# Editing a nanobody against a NIL domain-containing protein

The target is a NIL domain-containing protein from Cyanophyceae.

Target sequence: MPNVTQTETKIEIEFPCLPLAVYREIAAHLCQVKGVHVELVTQTSPEFDYHQSQIKSLYISWQPDSDSQRIQQILGYYQNRYHNS

Starting nanobody sequence: QVQLQESGGGLVQAGGSLRLSCTTSGFTFSRYSLSWFRQAPGEEREFVGAINVAVDLTDYADSVEGRFTISRDNAKNTFYLQMNSLKTEDTAVYYCARAPRPIIGGTSPEYYDVWGQGTQVTVSS

Here is the predicted structure of the unmutated complex.
Amino acid sequence: MPNVTQTETKIEIEFPCLPLAVYREIAAHLCQVKGVHVELVTQTSPEFDYHQSQIKSLYISWQPDSDSQRIQQILGYYQNRYHNS
Amino acid sequence: QVQLQESGGGLVQAGGSLRLSCTTSGFTFSRYSLSWFRQAPGEEREFVGAINVAVDLTDYADSVEGRFTISRDNAKNTFYLQMNSLKTEDTAVYYCARAPRPIIGGTSPEYYDVWGQGTQVTVSS
């Protein structure tokens, strides 16, 4: 892989109170954008609770030439879907 | 050290406008989520709106949507709350706050780790 001279963007974004299935859906949509990589960040707990989401956040990275407007559109869709549909 | 400072509060007639500022320091402004909350006497802090600066997304409480607008100036490490069509129900102390990580849908005060001191907004009839 080429060593990029421009800095890729990496962020971790939390969606409070969303279930695993929704996190997977968001990750799948984001991964359709060229140059975007998404990792689901698991919750760590010594007393695991099966009734709570196992996912804490999404770790999202993209290249300087990735379509950042499309990334924003995807995230905005889920913001509206789960706040003000 | 991380600091947030509100300014721009005051007395305004119903139907009027006011712009609040939150100047930040001690952290990389563009990597965080920032929010406005408000608190009337005897009430809990109520979410007003937020900006996820990293992805440039805004969110608003239903009670203020269409009347309030959040904006930012990255060069000044400052974000703003433009309040239009003010109502007496908007009277409160307004606080800005920072989440320890970018969030989407974080409307509870518990998601925010640093708070400003607050600025009073009073809307007279």

All structures and binding outcomes here are computed predictions rather than measurements.

## Variant 1

Asp59→Tyr/Gly105→His/Thr107→Tyr greatly impairs predicted binding relative to the starting nanobody, our first template (each chain is numbered sequentially). In the template, Asp59 in CDR2 lies against target Gln79 and hydrogen-bonds to target His83, which Gly105 and Thr107 in CDR3 only graze. Three bulky rings may crowd this area, but the variant has no reliable pose, and no single edit can be blamed.

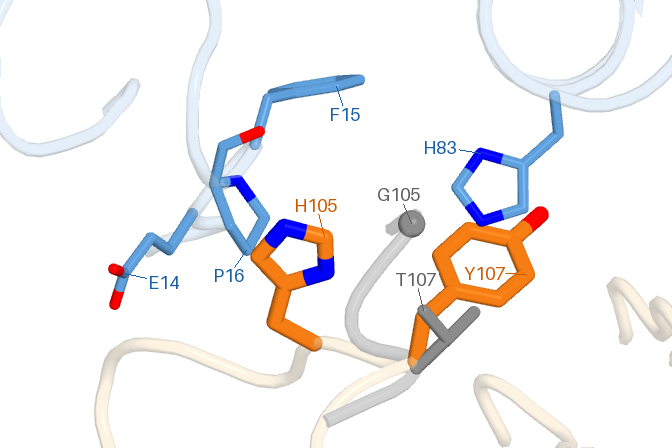
Gly105→His and Thr107→Tyr are overlaid on the template pose near target Glu14, Phe15, Pro16 and His83, with old side chains gray, new ones orange and target residues blue. These views use one predicted model apiece and draw its polar contacts as dashes; the text goes by what most predictions agree on, which may be fewer bonds.

## Variant 2

Following Thr58→Ile, predicted binding is about the same, and the template stays. This CDR2 residue hydrogen-bonds to target Gln79 through its backbone, which isoleucine does too. Binder Val55 loses its backbone hydrogen bond to target Gln72 at no evident cost.

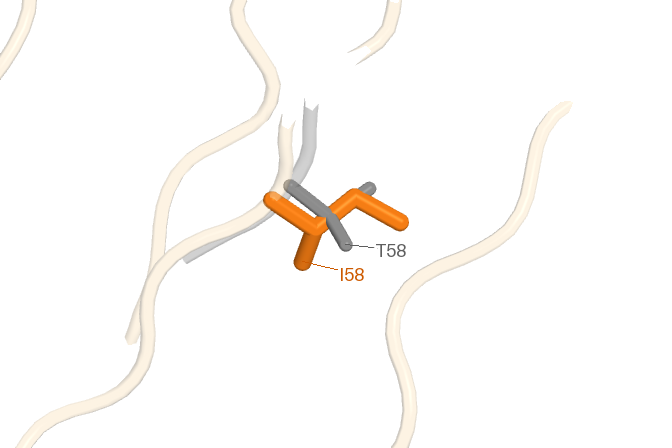
Thr58→Ile is shown with no target residue near enough to draw.

## Variant 3

The Gly105→Asn edit seems to hurt modelled binding badly. Glycine at this CDR3 position just brushes target Pro16 and His83, whereas the asparagine variant cannot be placed with confidence. A polar amide may be poorly accommodated here, or the loop may change shape.

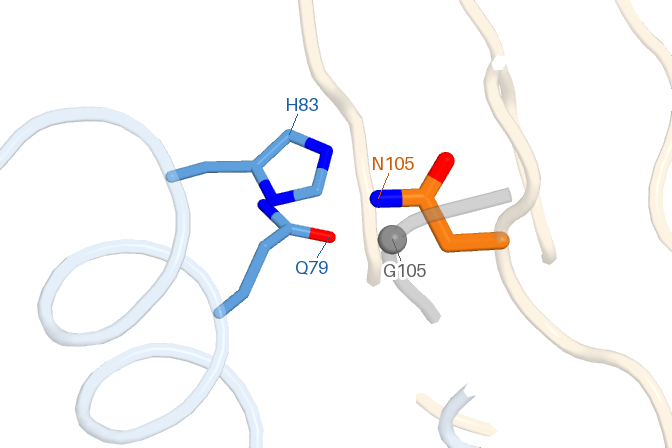
Gly105→Asn is overlaid on the template pose beside target Gln79 and His83.

## Variant 4

With Arg101→Asp, predicted binding moves sharply downward. Arg101 in CDR3 rests against target Glu12 and forms salt bridges with it and target Glu14, despite the like charge of target Lys56 nearby. No dependable pose emerges with aspartate, which probably replaces attraction to the glutamates with repulsion.

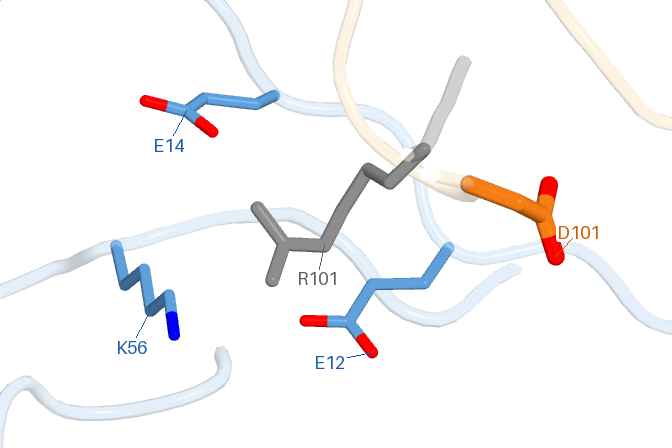
Arg101→Asp is overlaid on the template pose among target Glu12, Glu14 and Lys56.

## Variant 5

When Gly105→Tyr is introduced, the complex is predicted to be far weaker. Glycine's glancing contacts with target Pro16 and His83 give way to an uncertain arrangement. A large, rigid ring with a polar tip may not fit this spot on the target.

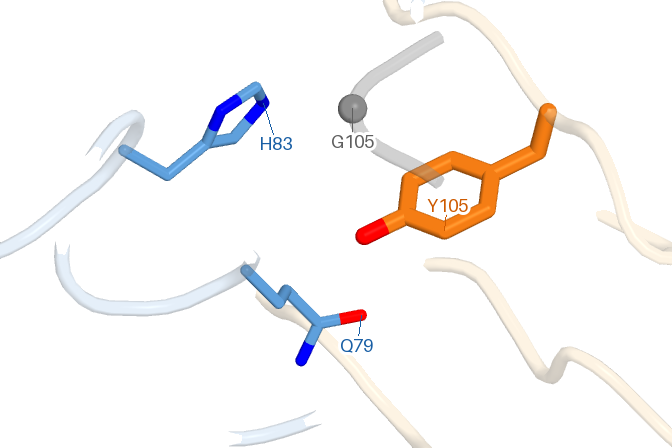
Gly105→Tyr is superimposed on the template pose next to target Gln79 and His83.

## Variant 6

Predicted binding under Arg31→Leu/Asp59→Thr/Ile103→Val is severely impaired. In the template, Arg31 in CDR1 hydrogen-bonds to the backbone of target Lys10, Asp59 bonds to target His83, and Ile103 in CDR3 leans on target Glu14. Leucine has no side-chain donor, threonine lacks aspartate's charge, and valine has less reach than isoleucine. Any of these could matter, and there is no trustworthy pose to distinguish them.

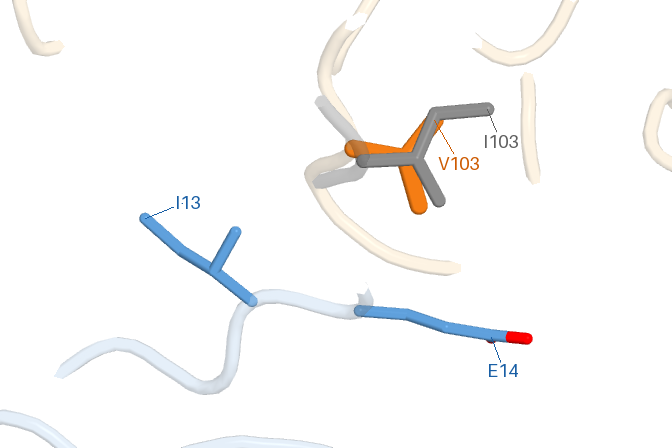
Ile103→Val is overlaid on the template pose near target Ile13 and Glu14.

## Variant 7

Leu57→Ile/Thr58→Leu/Ile104→Tyr is worth a look, because it greatly impairs predicted binding. The template's Leu57 in CDR2 lies along a target helix at Gln72, Leu75 and Gly76. Its Ile104 in CDR3 nestles among target Ile13, Phe15, Leu75 and Gln79. Tyrosine may overfill that largely hydrophobic site, and altered branching at 57 may spoil the fit to the helix. The variant has no settled pose, and the edits' effects cannot be separated.

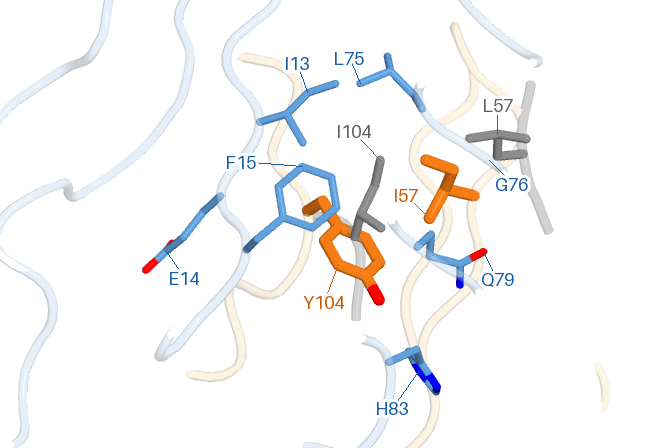
Ile104→Tyr and Leu57→Ile appear with target Ile13, Glu14, Phe15, Leu75, Gly76, Gln79 and His83.

## Variant 8

Following Ile104→Gln, computed binding is much reduced. Besides filling its nonpolar site, binder Ile104 makes a backbone-to-backbone hydrogen bond with target Glu14. Glutamine yields no convincing complex, plausibly because burying an amide among hydrophobic side chains strips it of water without supplying new partners.

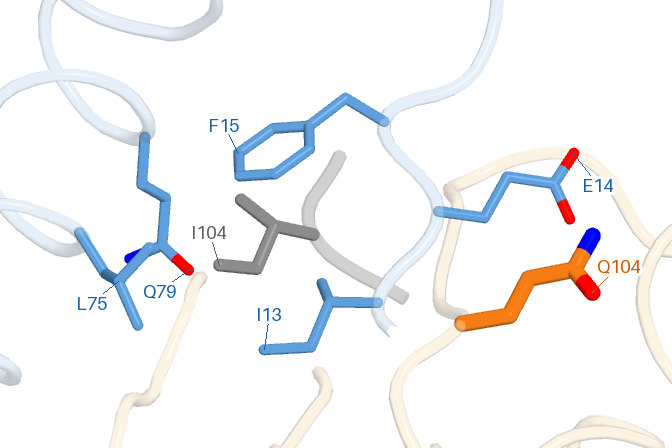
Ile104→Gln is overlaid on the template pose among target Ile13, Glu14, Phe15, Leu75 and Gln79.

## Variant 9

The Tyr32→Asn edit seems to help predicted binding, and this variant becomes the template. Neither residue at this CDR1 position touches the target consistently, so the contacts do not explain the gain.

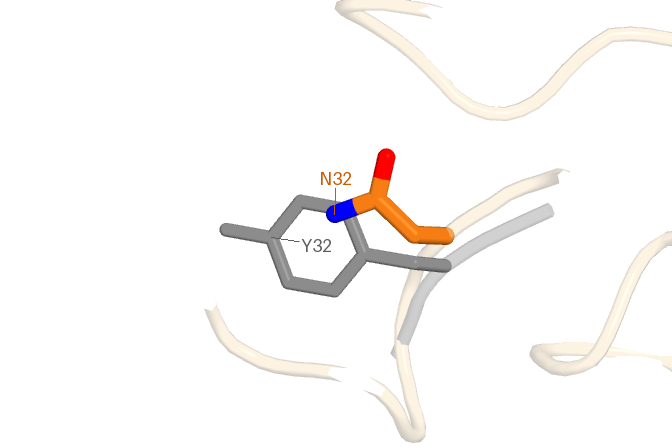
Tyr32→Asn is shown with no target residue within drawing distance.

## Variant 10

With Thr58→Ile/Pro100→Asp/Gly105→Leu, predicted binding moves upward, and all three edits join Asn32 in the template. Where binder Gly105 only skims target Pro16, Leu105 settles against target Leu18, Gln79 and Tyr82. Binder Ile58 keeps the backbone bond to target Gln79, and CDR3 position 100 has no steady contact before or after. Elsewhere, framework Asp62 gains a hydrogen bond to target His83, while binder Ile103 loses its packing against target Glu14.

A flexible, nonpolar leucine may suit this patch where asparagine and tyrosine do not. It cannot take sole credit, however, since it arrives with two other edits and on a different template.

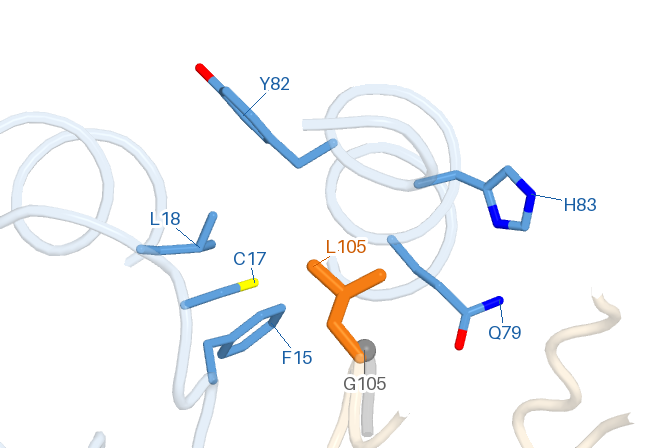
Gly105→Leu is shown with target Phe15, Cys17, Leu18, Gln79, Tyr82 and His83.

## Variant 11

When Tyr111→Val is introduced, the modelled complex is far weaker. Tyr111 in CDR3 lies against target Pro16, and aromatic rings often pair well with proline. Valine is probably too short to supply that surface, although the variant gives no reliable pose to inspect.

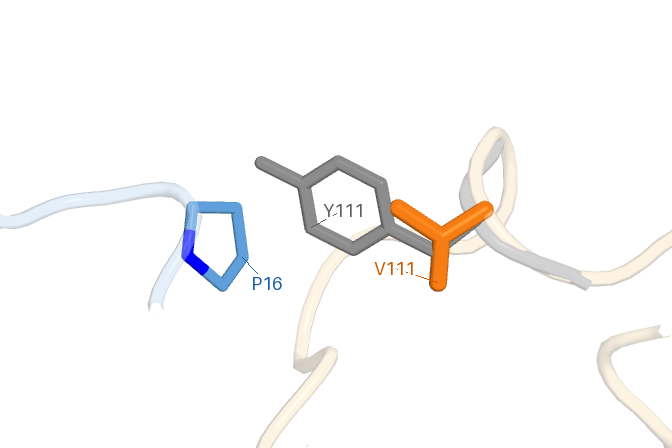
Tyr111→Val is superimposed on the template pose beside target Pro16.

## Variant 12

Predicted binding under Asn52→Gln is improved, and the edit enters the template. Asn52 in CDR2 grazes target Ile13, whereas Gln52 makes no lasting target contact. Elsewhere, binder Ile103 regains its packing against target Glu14, and binder Leu105 adds target Phe15 and His83, while binder Val55 loses its backbone bond to target Gln72. The benefit may therefore be indirect, through better seating of CDR3.

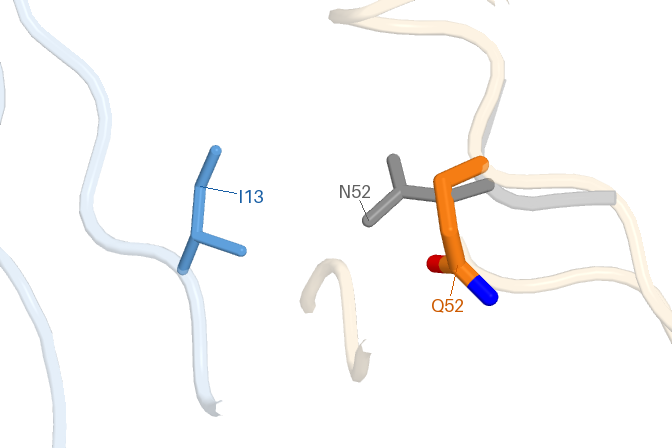
Asn52→Gln is shown near target Ile13.

## Variant 13

Ser30→Phe/Asp59→Asn/Tyr111→Asp merits a look, because it impairs predicted binding. In CDR1, Ser30 brushes target Ile11, while Phe30 rests on target Thr9. Binder Asn59 stays against target Gln79 but lacks aspartate's hydrogen bond to target His83, and binder Asp111 scarcely reaches target Pro16. Packing is also lost between binder Val55 and target Ile13, and between binder Leu105 and target Phe15. These losses plausibly outweigh the new contact, though each edit's share is unknown.

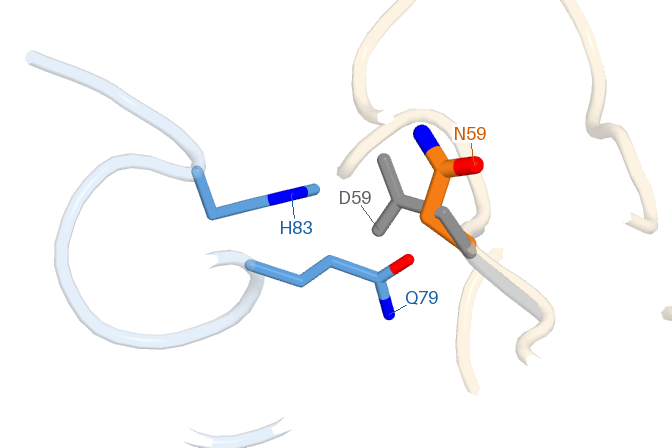
Asp59→Asn appears beside target Gln79 and His83.

## Variant 14

Following Leu105→Ile, computed binding is reduced. Isoleucine keeps leucine's contacts with target Gln79, Tyr82 and His83 but misses target Phe15, and binder Ile104 loses its packing against target Leu75. Both isomers are hydrophobic, so shape is the likely cause: branching next to the backbone may limit reach and shift the neighboring residue.

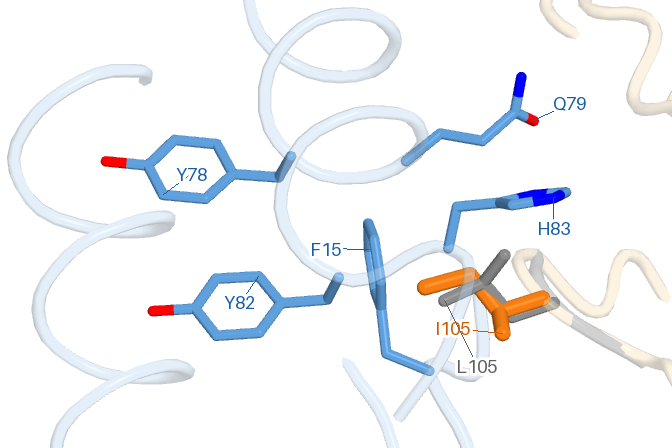
Leu105→Ile is shown among target Phe15, Tyr78, Gln79, Tyr82 and His83.

## Variant 15

The Ile58→Leu edit seems to leave predicted binding about the same, so the template keeps isoleucine. The backbone hydrogen bond to target Gln79 persists, and binder Leu57 gains contact with that residue. As in variant 2, an interaction made through the backbone appears to tolerate a new side chain.

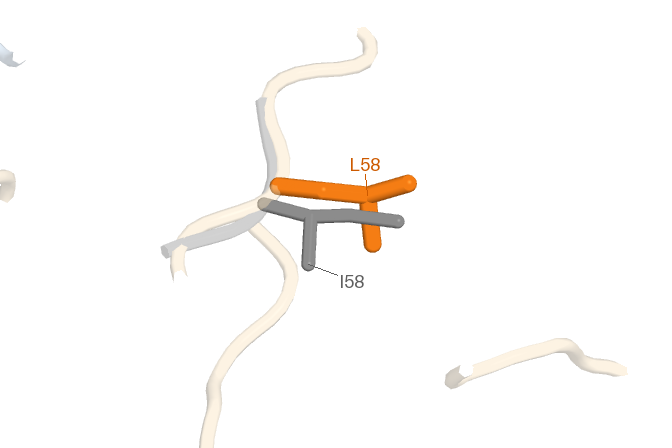
Ile58→Leu is shown with no target residue close enough to include.

## Variant 16

With Ala54→Thr, predicted binding moves downward, and the template stays. Both residues at this CDR2 position sit against target Ile11, and binder Val55 even recovers its backbone bond to target Gln72. The contacts do not explain the decline, though a larger, partly polar side chain may suit the target's isoleucine less well.

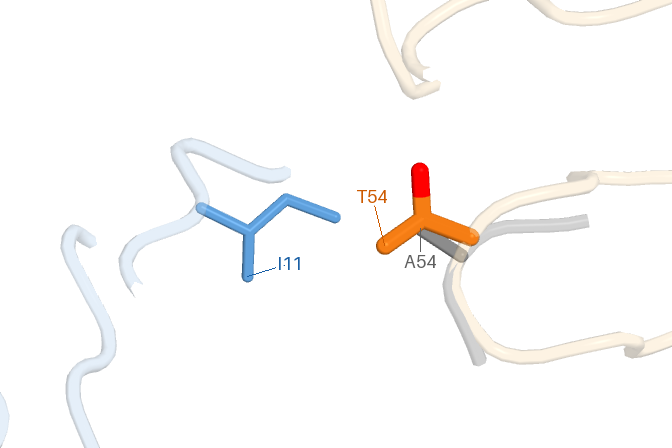
Ala54→Thr is shown next to target Ile11.

## The resulting design

The best design is variant 12, which carries Tyr32→Asn/Asn52→Gln/Thr58→Ile/Pro100→Asp/Gly105→Leu. It is predicted to bind far better than the starting nanobody, and its interface is modelled with confidence.

Final sequence: QVQLQESGGGLVQAGGSLRLSCTTSGFTFSRNSLSWFRQAPGEEREFVGAIQVAVDLIDYADSVEGRFTISRDNAKNTFYLQMNSLKTEDTAVYYCARADRPIILGTSPEYYDVWGQGTQVTVSS

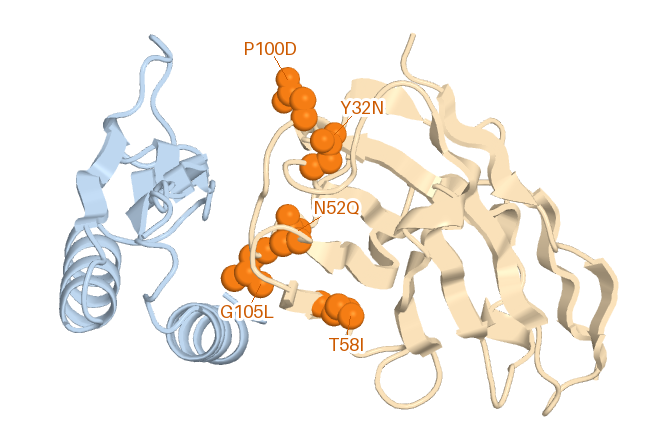
The whole final complex shows the target in pale blue and the binder in pale orange, with side chains that differ from the start as orange spheres.

## What this target wants from a binder

The predictions favor aliphatic side chains of the right shape in CDR3: isoleucine at 104 against target Ile13, Phe15, Leu75 and Gln79, and leucine at 105 against target Phe15, Gln79, Tyr82 and His83. Around them, they favor a positive Arg101 paired with target Glu14 and an aromatic Tyr111 on target Pro16. Binder Pro102 and Ile104 also hydrogen-bond, backbone to backbone, with target Glu14.

In CDR2, the favored design keeps a small Ala54 on target Ile11, nonpolar Val55 and Leu57 against target Leu75, and Asp59 bonded to target His83. In CDR1, Arg31 donates a hydrogen bond to the backbone of target Lys10. Binder position 58 tolerates threonine, isoleucine or leucine, while Asn32 and Gln52 are favored without steady target contact.

The predictions argue against giving the binder a negative charge at 101, a polar side chain at 104, asparagine, tyrosine or isoleucine at 105, a short side chain at 111, or threonine at 54.